# A nanobody against a bacterial response regulatory domain

Let's begin with a tyrosine. It sits on a helix of our target, a bacterial response regulatory domain-containing protein, and offers both a ring to lean on and a hydroxyl to hydrogen bond with. Nothing here is measured: every structure and outcome is computed.

Here is the target: MKRIIILNEDLETQMRMYLALSTRYKVEIAEDEAMLMRMIRRKKPRLIFLDGEYSGYAREGKSITKTVRKIKKKYNELHVIAVLNSHANKETNSDHVLYHPVNEKDVRDAVQSLLELSPLTF

And here is the starting nanobody: EVQLQASGGGLVQPGGSLRLSCAASGISISSYFLSWYRQAPGKQREVVATIINPRSTYYQDSVEGRFTISRDMAKNTVYLQMNSLKPEDTAVYFCNAVRLGAIILEYWGQGTQVTVSS

Computed backbone of the complex, before any changes:
């Protein structure tokens, strides 16, 4: 099964995303950015979720946008979905964006569009 | 050793009710989120209901309002009360326990058959 890693600190969001994905994908939870980066290197996921509410983004010089850029520079084949609180005009450079509160359908559809559909397949 | 023992399935007429039980041993259910899944013939297994705690539950749209997931901490047991049953609820039902974290622990019970027909 294709592997998905979720960076998220909220148990209910983790539960909803796990339930949406776990029957088709190997889902794992990273509790902080250091754990996420280690898991990406070791487990080579096909897709990750980055939650904009992750507490590490409140520090000076940190942001979801910088994290996405760092990840895509080193792992250009890795799909990144950002999960944000609002449609505020914020460029994340991610492959897709979802908004809180997430629901099962939107989570599943976003992942399927990135992992199960080829650009050349209709 | 961890066991999830599901029971309470059976044959029932449309509009009827059943209560499924899943008794856990080898784990404390307080540390897990608990789900009922179902699988109809030729279909993928799908989540029906999940409980983390009494205030945090999830229901599939097709069962919301008809099914209730609950737990009894003293008996280490999770329940699925199924009311207003329809033929489309016919499936094998499985209980599932998951603890999320850096290492995900997941356990499955044996299935119990629910058949809704005239």
């Amino acid at each position: 099964m294709k592997r998905i890693i979720i960076l998220n600190e909220d148990l209910e969001t983790q539960m909803r995303m796990y339930l949406a994905l776990s029957t088709r994908y190997k889902v794992e939870i990273a509790e902080d950015e250091a754990m996420l980066m280690r898991m990406i290197r070791r487990k080579k996921p096909r897709l990750i979720f980055l939650d904009g509410e992750y507490s590490g983004y409140a520090r000076e010089g940190k942001s979801i946008t910088k994290t996405v850029r760092k990840i895509k520079k080193k792992y250009n084949e890795l799909h990144v979905i950002a999960v944000l609180n609002s449609h505020a005009n914020k460029e994340t450079n991610s492959d897709h964006v979802l908004y809180h509160p997430v629901n099962e359908k939107d989570v599943r559809d976003a992942v399927q569009s990135l992992l199960e559909l080829s650009p050349l397949t209709f | 050793e961890v066991q999830l023992q599901a029971s309470g399935g059976g044959l029932v007429q449309p509009g009827g009710s059943l209560r499924l039980s899943c008794a856990a041993s080898g784990i404390s259910i307080s540390s897990y989120f608990l789900s009922w899944y179902r699988q109809a013939p030729g279909k993928q297994r799908e989540v029906v209901a999940t409980i983390i705690n009494p205030r945090s539950t999830y229901y599939q749209d097709s069962v919301e309002g008809r099914f209730t997931i609950s737990r009894d901490m003293a008996k280490n047991t999770v329940y699925l009360q199924m009311n207003s049953l329809k033929p489309e609820d016919t499936a094998v039902y499985f209980c599932n326990a998951v603890r999320l974290g850096a290492i995900i622990l997941e356990y499955w019970g044996q299935g119990t058959q629910v058949t809704v027909s005239s």

We number sequentially along each chain, without an antibody scheme. Our tyrosine is target Y18, and the binder's CDR3 gathers around it. Nearby, the target offers hydrophobic M15 and L19 and charged E12 and R16, facing mainly CDR2. Substitutions always belong to the binder, and each variant is built on the best design so far, the reference.

## S56→T + V98→Y + I104→W

In CDR2, S56 hydrogen bonds to target E12, while V98 and I104 of CDR3 rest against target Y18. With these substitutions, the predicted complex is weaker. No reliable binding arrangement emerges. Two large rings may crowd Y18, but we cannot separate the three changes.

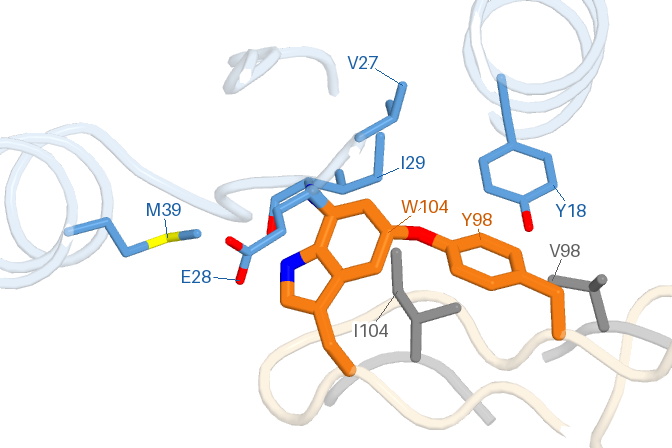
I104→W and V98→Y near target Y18, V27, E28 and I29, with old side chains gray, new ones orange and target residues blue. The close-ups each come from a single predicted structure, whose polar contacts are dashed; the description keeps to bonds found in a majority of the models.

## F33→Y + L100→G + G101→A

F33 in CDR1 contacts target M15. In CDR3, L100 lies against target Q14, M15 and Y18, and G101 grazes target I29. Predicted affinity falls below the reference, and the docking becomes uncertain. Removing leucine's side chain is a plausible cause, though not an isolated one.

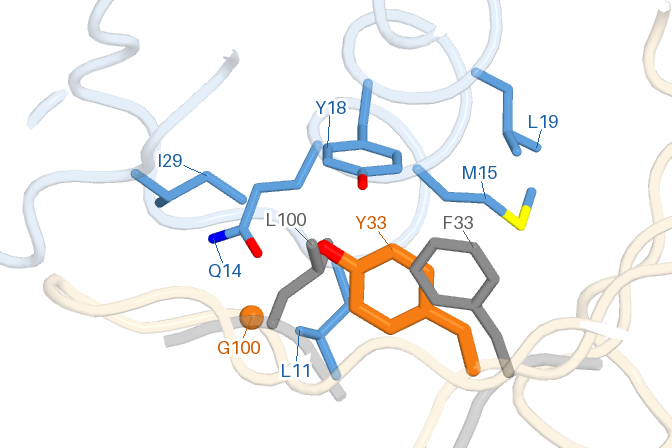
F33→Y and L100→G near target Q14, M15 and Y18.

## V98→S

Now we change only V98, a neighbor of target Y18. Serine likely disfavors complex formation, and the model finds no convincing placement. Presumably this small polar group covers too little of the ring.

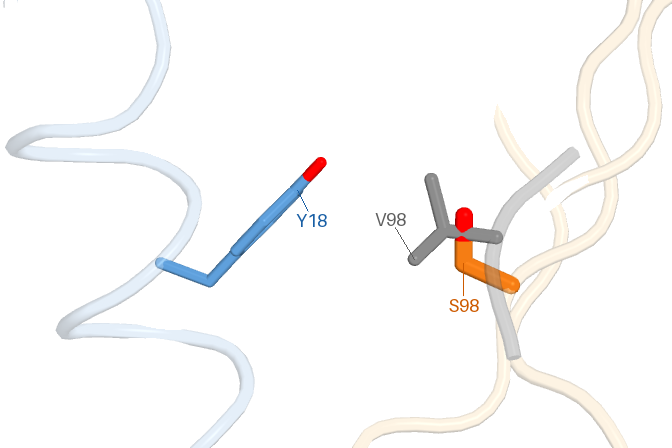
V98→S beside target Y18.

## I104→L

Binder I104 also leans on target Y18. Leucine leaves the modelled binder about as sticky as before. It keeps the ring contact, suggesting that either hydrophobic shape fits. Elsewhere, the A102 backbone gains a hydrogen bond to target E31, and S56 loses its bond to target E12. We keep isoleucine.

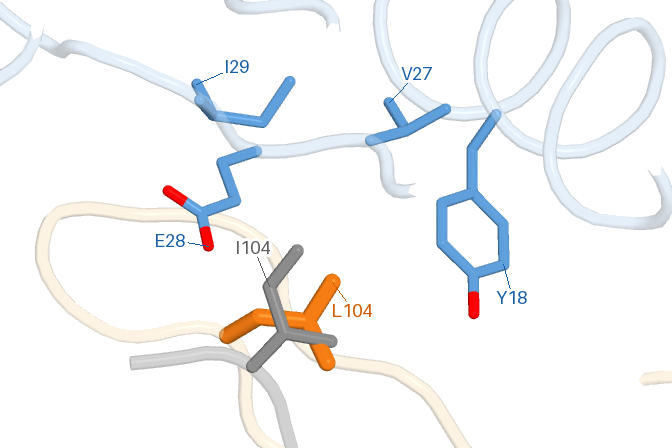
I104→L near target Y18, V27, E28 and I29.

## V98→T

Back to the valine against target Y18, this time with threonine. The predicted verdict is neutral, so valine stays. T98 only brushes the ring, while binder Y58 gains packing against target E104. Threonine has valine's branched shape, which may explain why it is tolerated where serine is not.

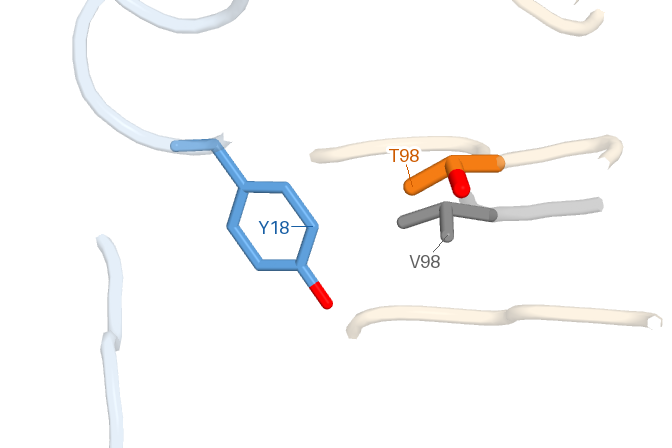
V98→T beside target Y18.

## R55→S

R55 in CDR2 has no lasting contact with the target. When serine replaces it, predicted binding is essentially no different. Serine makes no lasting contact either, so this charge seems dispensable. The reference stands.

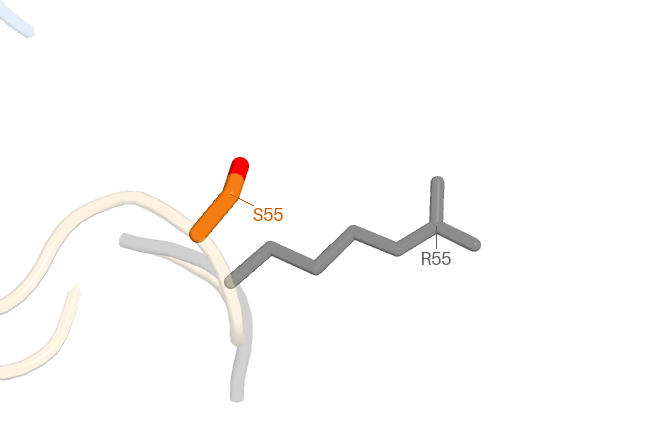
R55→S, with no target residue close enough to draw.

## R99→K + A102→P + E106→D

All three lie in CDR3. R99 has no steady partner, A102 skims target I29, E31 and M35, and E106 hydrogen bonds to target Y18. Predicted affinity improves, and this becomes our reference.

P102 now packs against E31 and M35, D106 keeps the Y18 bond, and K99 remains unengaged. Binder Y58 also gains packing on target E12. Proline may stiffen the loop while adding contact surface, but the credit belongs to the set.

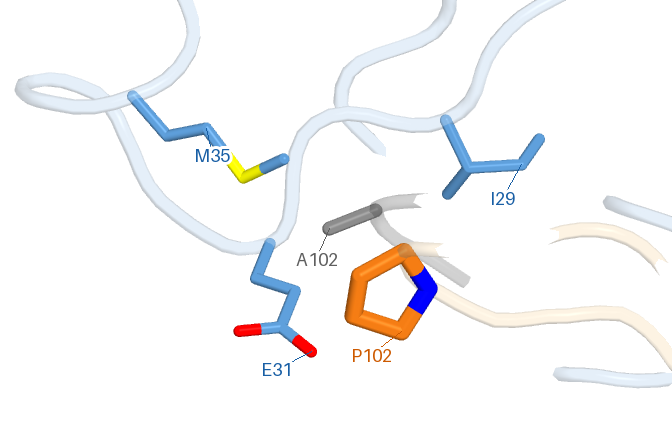
A102→P near target I29, E31 and M35.

## L100→M + G101→S + I104→V

L100 touches target Q14, M15 and Y18, G101 lightly meets target I29, and I104 sits on Y18. Together, these substitutions likely disfavor binding.

M100 trades M15 for I29, S101 hydrogen bonds to target E31, and V104 still reaches Y18. Meanwhile, binder P102 loses its packing on E31, and binder Y58 its bond to target R16. The new hydrogen bond apparently cannot repay those losses.

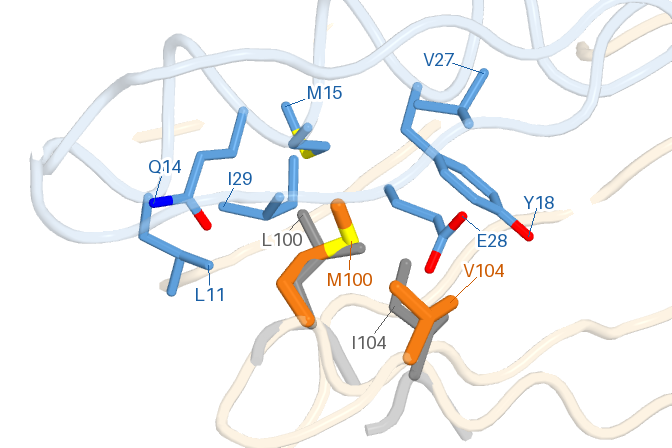
L100→M and I104→V near target Q14, M15, Y18 and I29.

## Y58→H

In the current reference, CDR2's Y58 packs against and hydrogen bonds with target E12 and R16. Histidine makes the modelled binder less sticky. It makes both kinds of contact with target E104 instead. Perhaps the shorter side chain covers this charged patch less well.

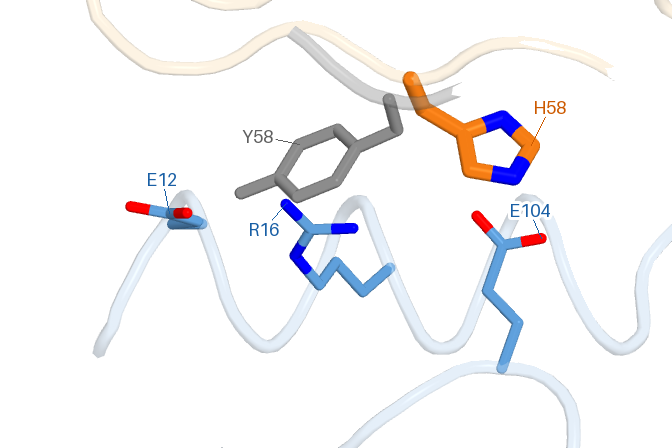
Y58→H among target E12, R16 and E104.

## L100→S

Here L100, nestled against target Q14, M15 and Y18, changes alone. The predicted verdict is strongly unfavorable, with no dependable docking left. Serine probably leaves a hydrophobic gap between M15 and Y18, which would also fit our earlier glycine variant.

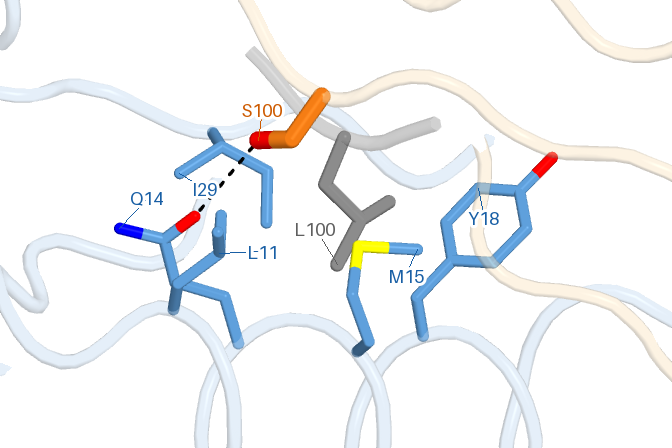
L100→S near target Q14, M15 and Y18.

## S56→T

By now, S56 only grazes target E12. With threonine, the predicted complex is about as tight, and we keep serine. T56 finds no steady partner, and binder Y58 loses its bond to target R16. That bond alone, it seems, is not decisive.

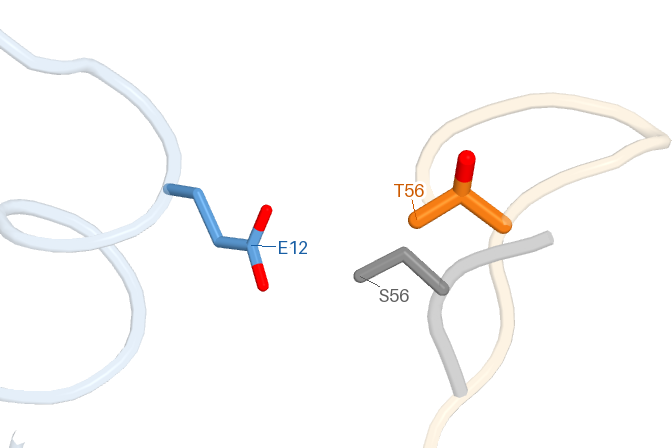
S56→T beside target E12.

## I52→L

I52 in CDR2 presses against target E12 and M15. With leucine, predicted affinity rises, giving us a new reference.

L52 itself makes only light contact with target L11 and M15. Binder L100 gains packing on L11, while Y58 loses its bond to target R16. Moving the side chain's branch may let the loops settle differently, but the contacts do not clearly explain the gain.

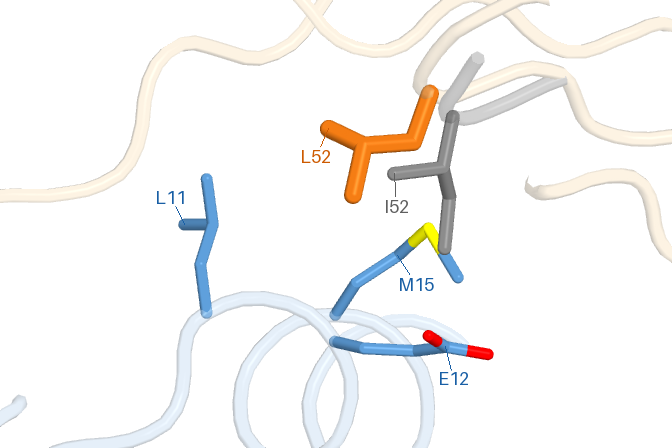
I52→L near target L11, E12 and M15.

## S56→D

We return to S56, still just brushing target E12. Aspartate likely disfavors the complex. It makes no stable contact, although binder L52 now packs on target M15. Since neutral threonine is tolerated, repulsion from the negative E12 is a reasonable inference.

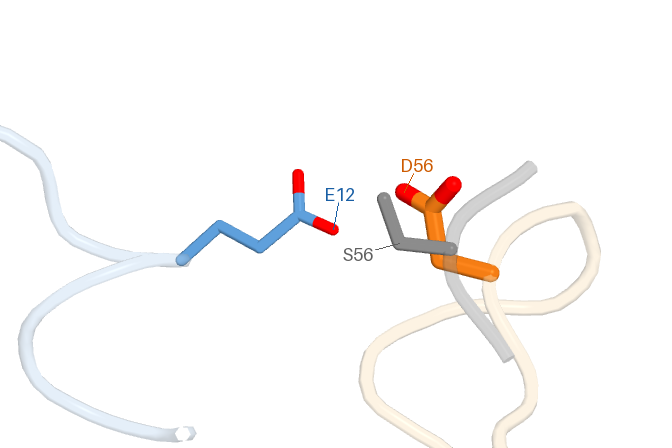
S56→D beside target E12.

## L52→E + L100→F + P102→Y

L52 skims target L11 and M15, L100 contacts target L11, Q14, M15, Y18 and I29, and P102 rests on target E31. These substitutions render the modelled binder far less sticky, with no credible placement. Charge beside a hydrophobic patch could be responsible, as could either bulky ring.

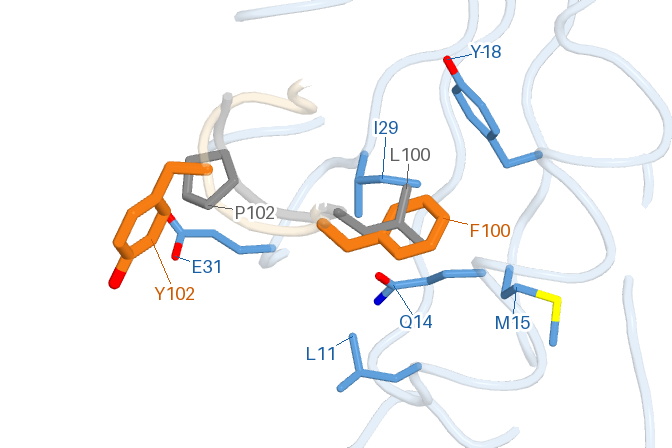
L100→F and P102→Y near target M15, Y18, I29 and E31.

## F33→Y + L52→V + D106→E

F33 lies on target M15, L52 grazes target L11 and M15, and D106 both bonds to and packs against target Y18. The computed verdict is strongly unfavorable, and the docking is unresolved. Both variants carrying Y33 fare poorly, hinting that a hydroxyl is unwelcome near M15, but neither tests it alone.

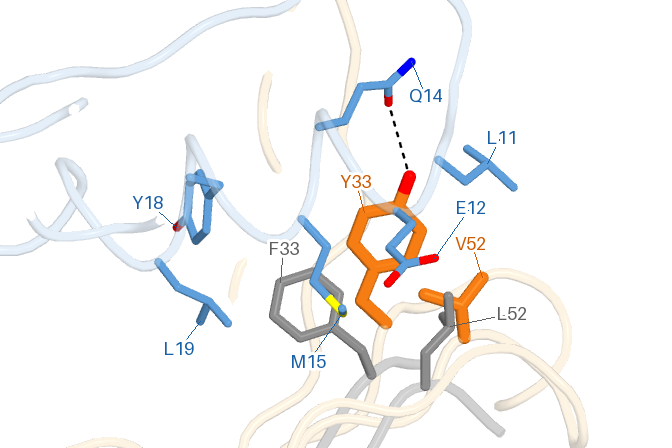
F33→Y and L52→V near target L11, E12 and M15.

## L52→I + P102→A + D106→E

These substitutions restore starting residues. Currently, L52 lightly meets target L11 and M15, P102 contacts target E31, and D106 holds target Y18. With the reversions, the predicted complex is much weaker.

I52 packs on M15 and A102 on target M35, but E106 scarcely reaches Y18, and the hydrogen bond is gone. Shorter aspartate may position that bond better, though glutamate manages it in the starting design, and the other reversions may matter too.

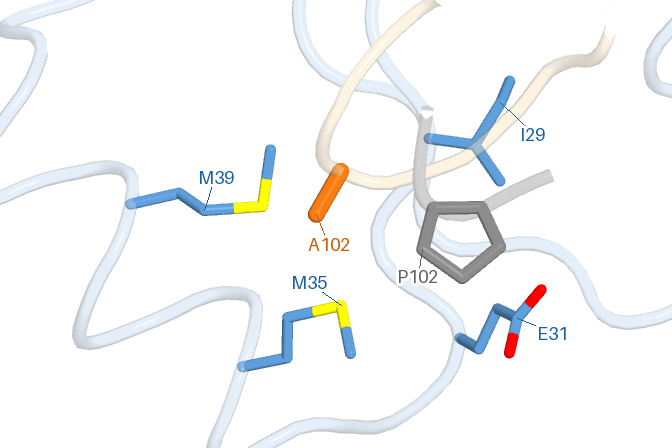
P102→A near target I29, E31 and M35.

## N53→S

N53 in CDR2 has no persistent target contact. With serine, predicted affinity improves, and we carry it forward.

S53 only brushes target E12, so watch its surroundings. Binder L52 now packs on target M15 and R16, and framework V47 on target L19, while L100 gives up target L11. The smaller residue may let CDR2 sit closer to the helix.

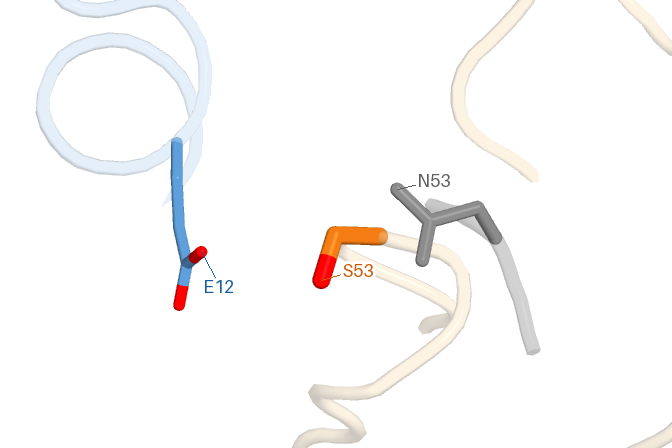
N53→S beside target E12.

## S28→L + Y32→F + R55→T

S28 and Y32 in CDR1, like R55 in CDR2, have no steady target partners. These substitutions likely leave complex formation about unchanged. Their new side chains stay unengaged too, which probably explains the result. Binder Q44 gains a hydrogen bond to target R24 without evident benefit, and the reference stays.

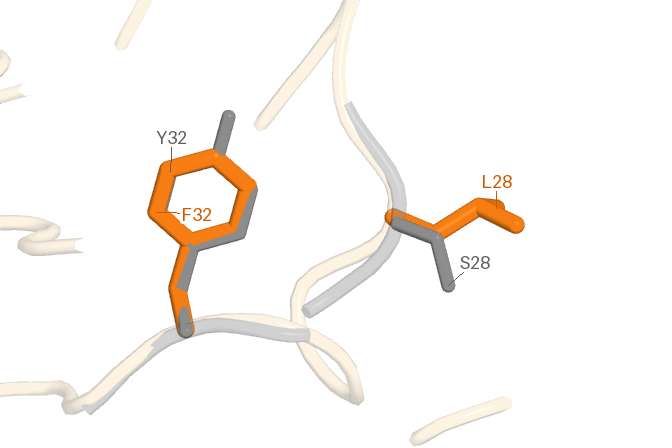
S28→L and Y32→F, with no target residue close enough to draw.

## The resulting design

Our best design carries I52→L + N53→S + R99→K + A102→P + E106→D. It is predicted to bind far better than the start, with moderate confidence in the modelled interface.

Its sequence is: EVQLQASGGGLVQPGGSLRLSCAASGISISSYFLSWYRQAPGKQREVVATILSPRSTYYQDSVEGRFTISRDMAKNTVYLQMNSLKPEDTAVYFCNAVKLGPIILDYWGQGTQVTVSS

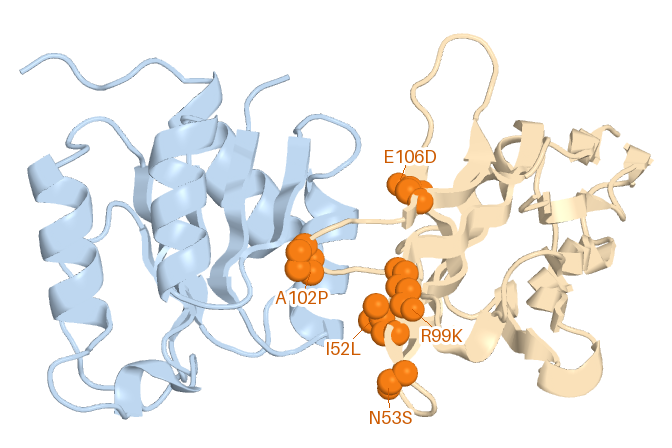
The final complex, with the target pale blue, the binder pale orange and side chains that differ from the start as orange spheres.

## What this target wants

The predictions favor hydrophobic cover around target M15 and Y18. Binder L100 has the clearest support, spanning both residues and Q14. Position 98 suits a small branched side chain, and binder position 104 accepts isoleucine or leucine. D106 hydrogen bonds to Y18, and P102 meets target E31 and M35, although their benefit appears only in combination.

Along the rest of the helix, the favored design places F33 against target L11 and M15, L52 against E12, M15 and R16, and V47 and T50 against L19. Small serine is preferred to asparagine at 53. Neutral S56 ends up hydrogen bonding to target E12 and R16, and tyrosine at 58, finally resting on target E104, is preferred to histidine.

The predictions argue against serine at 98 or 100 and negative charge at 56. Larger rings in CDR3 and tyrosine at 33 are suspect, but appear only alongside other changes. Overall, the models favor snug, moderately sized hydrophobic side chains around the tyrosine and methionine, with polar partners at the edges.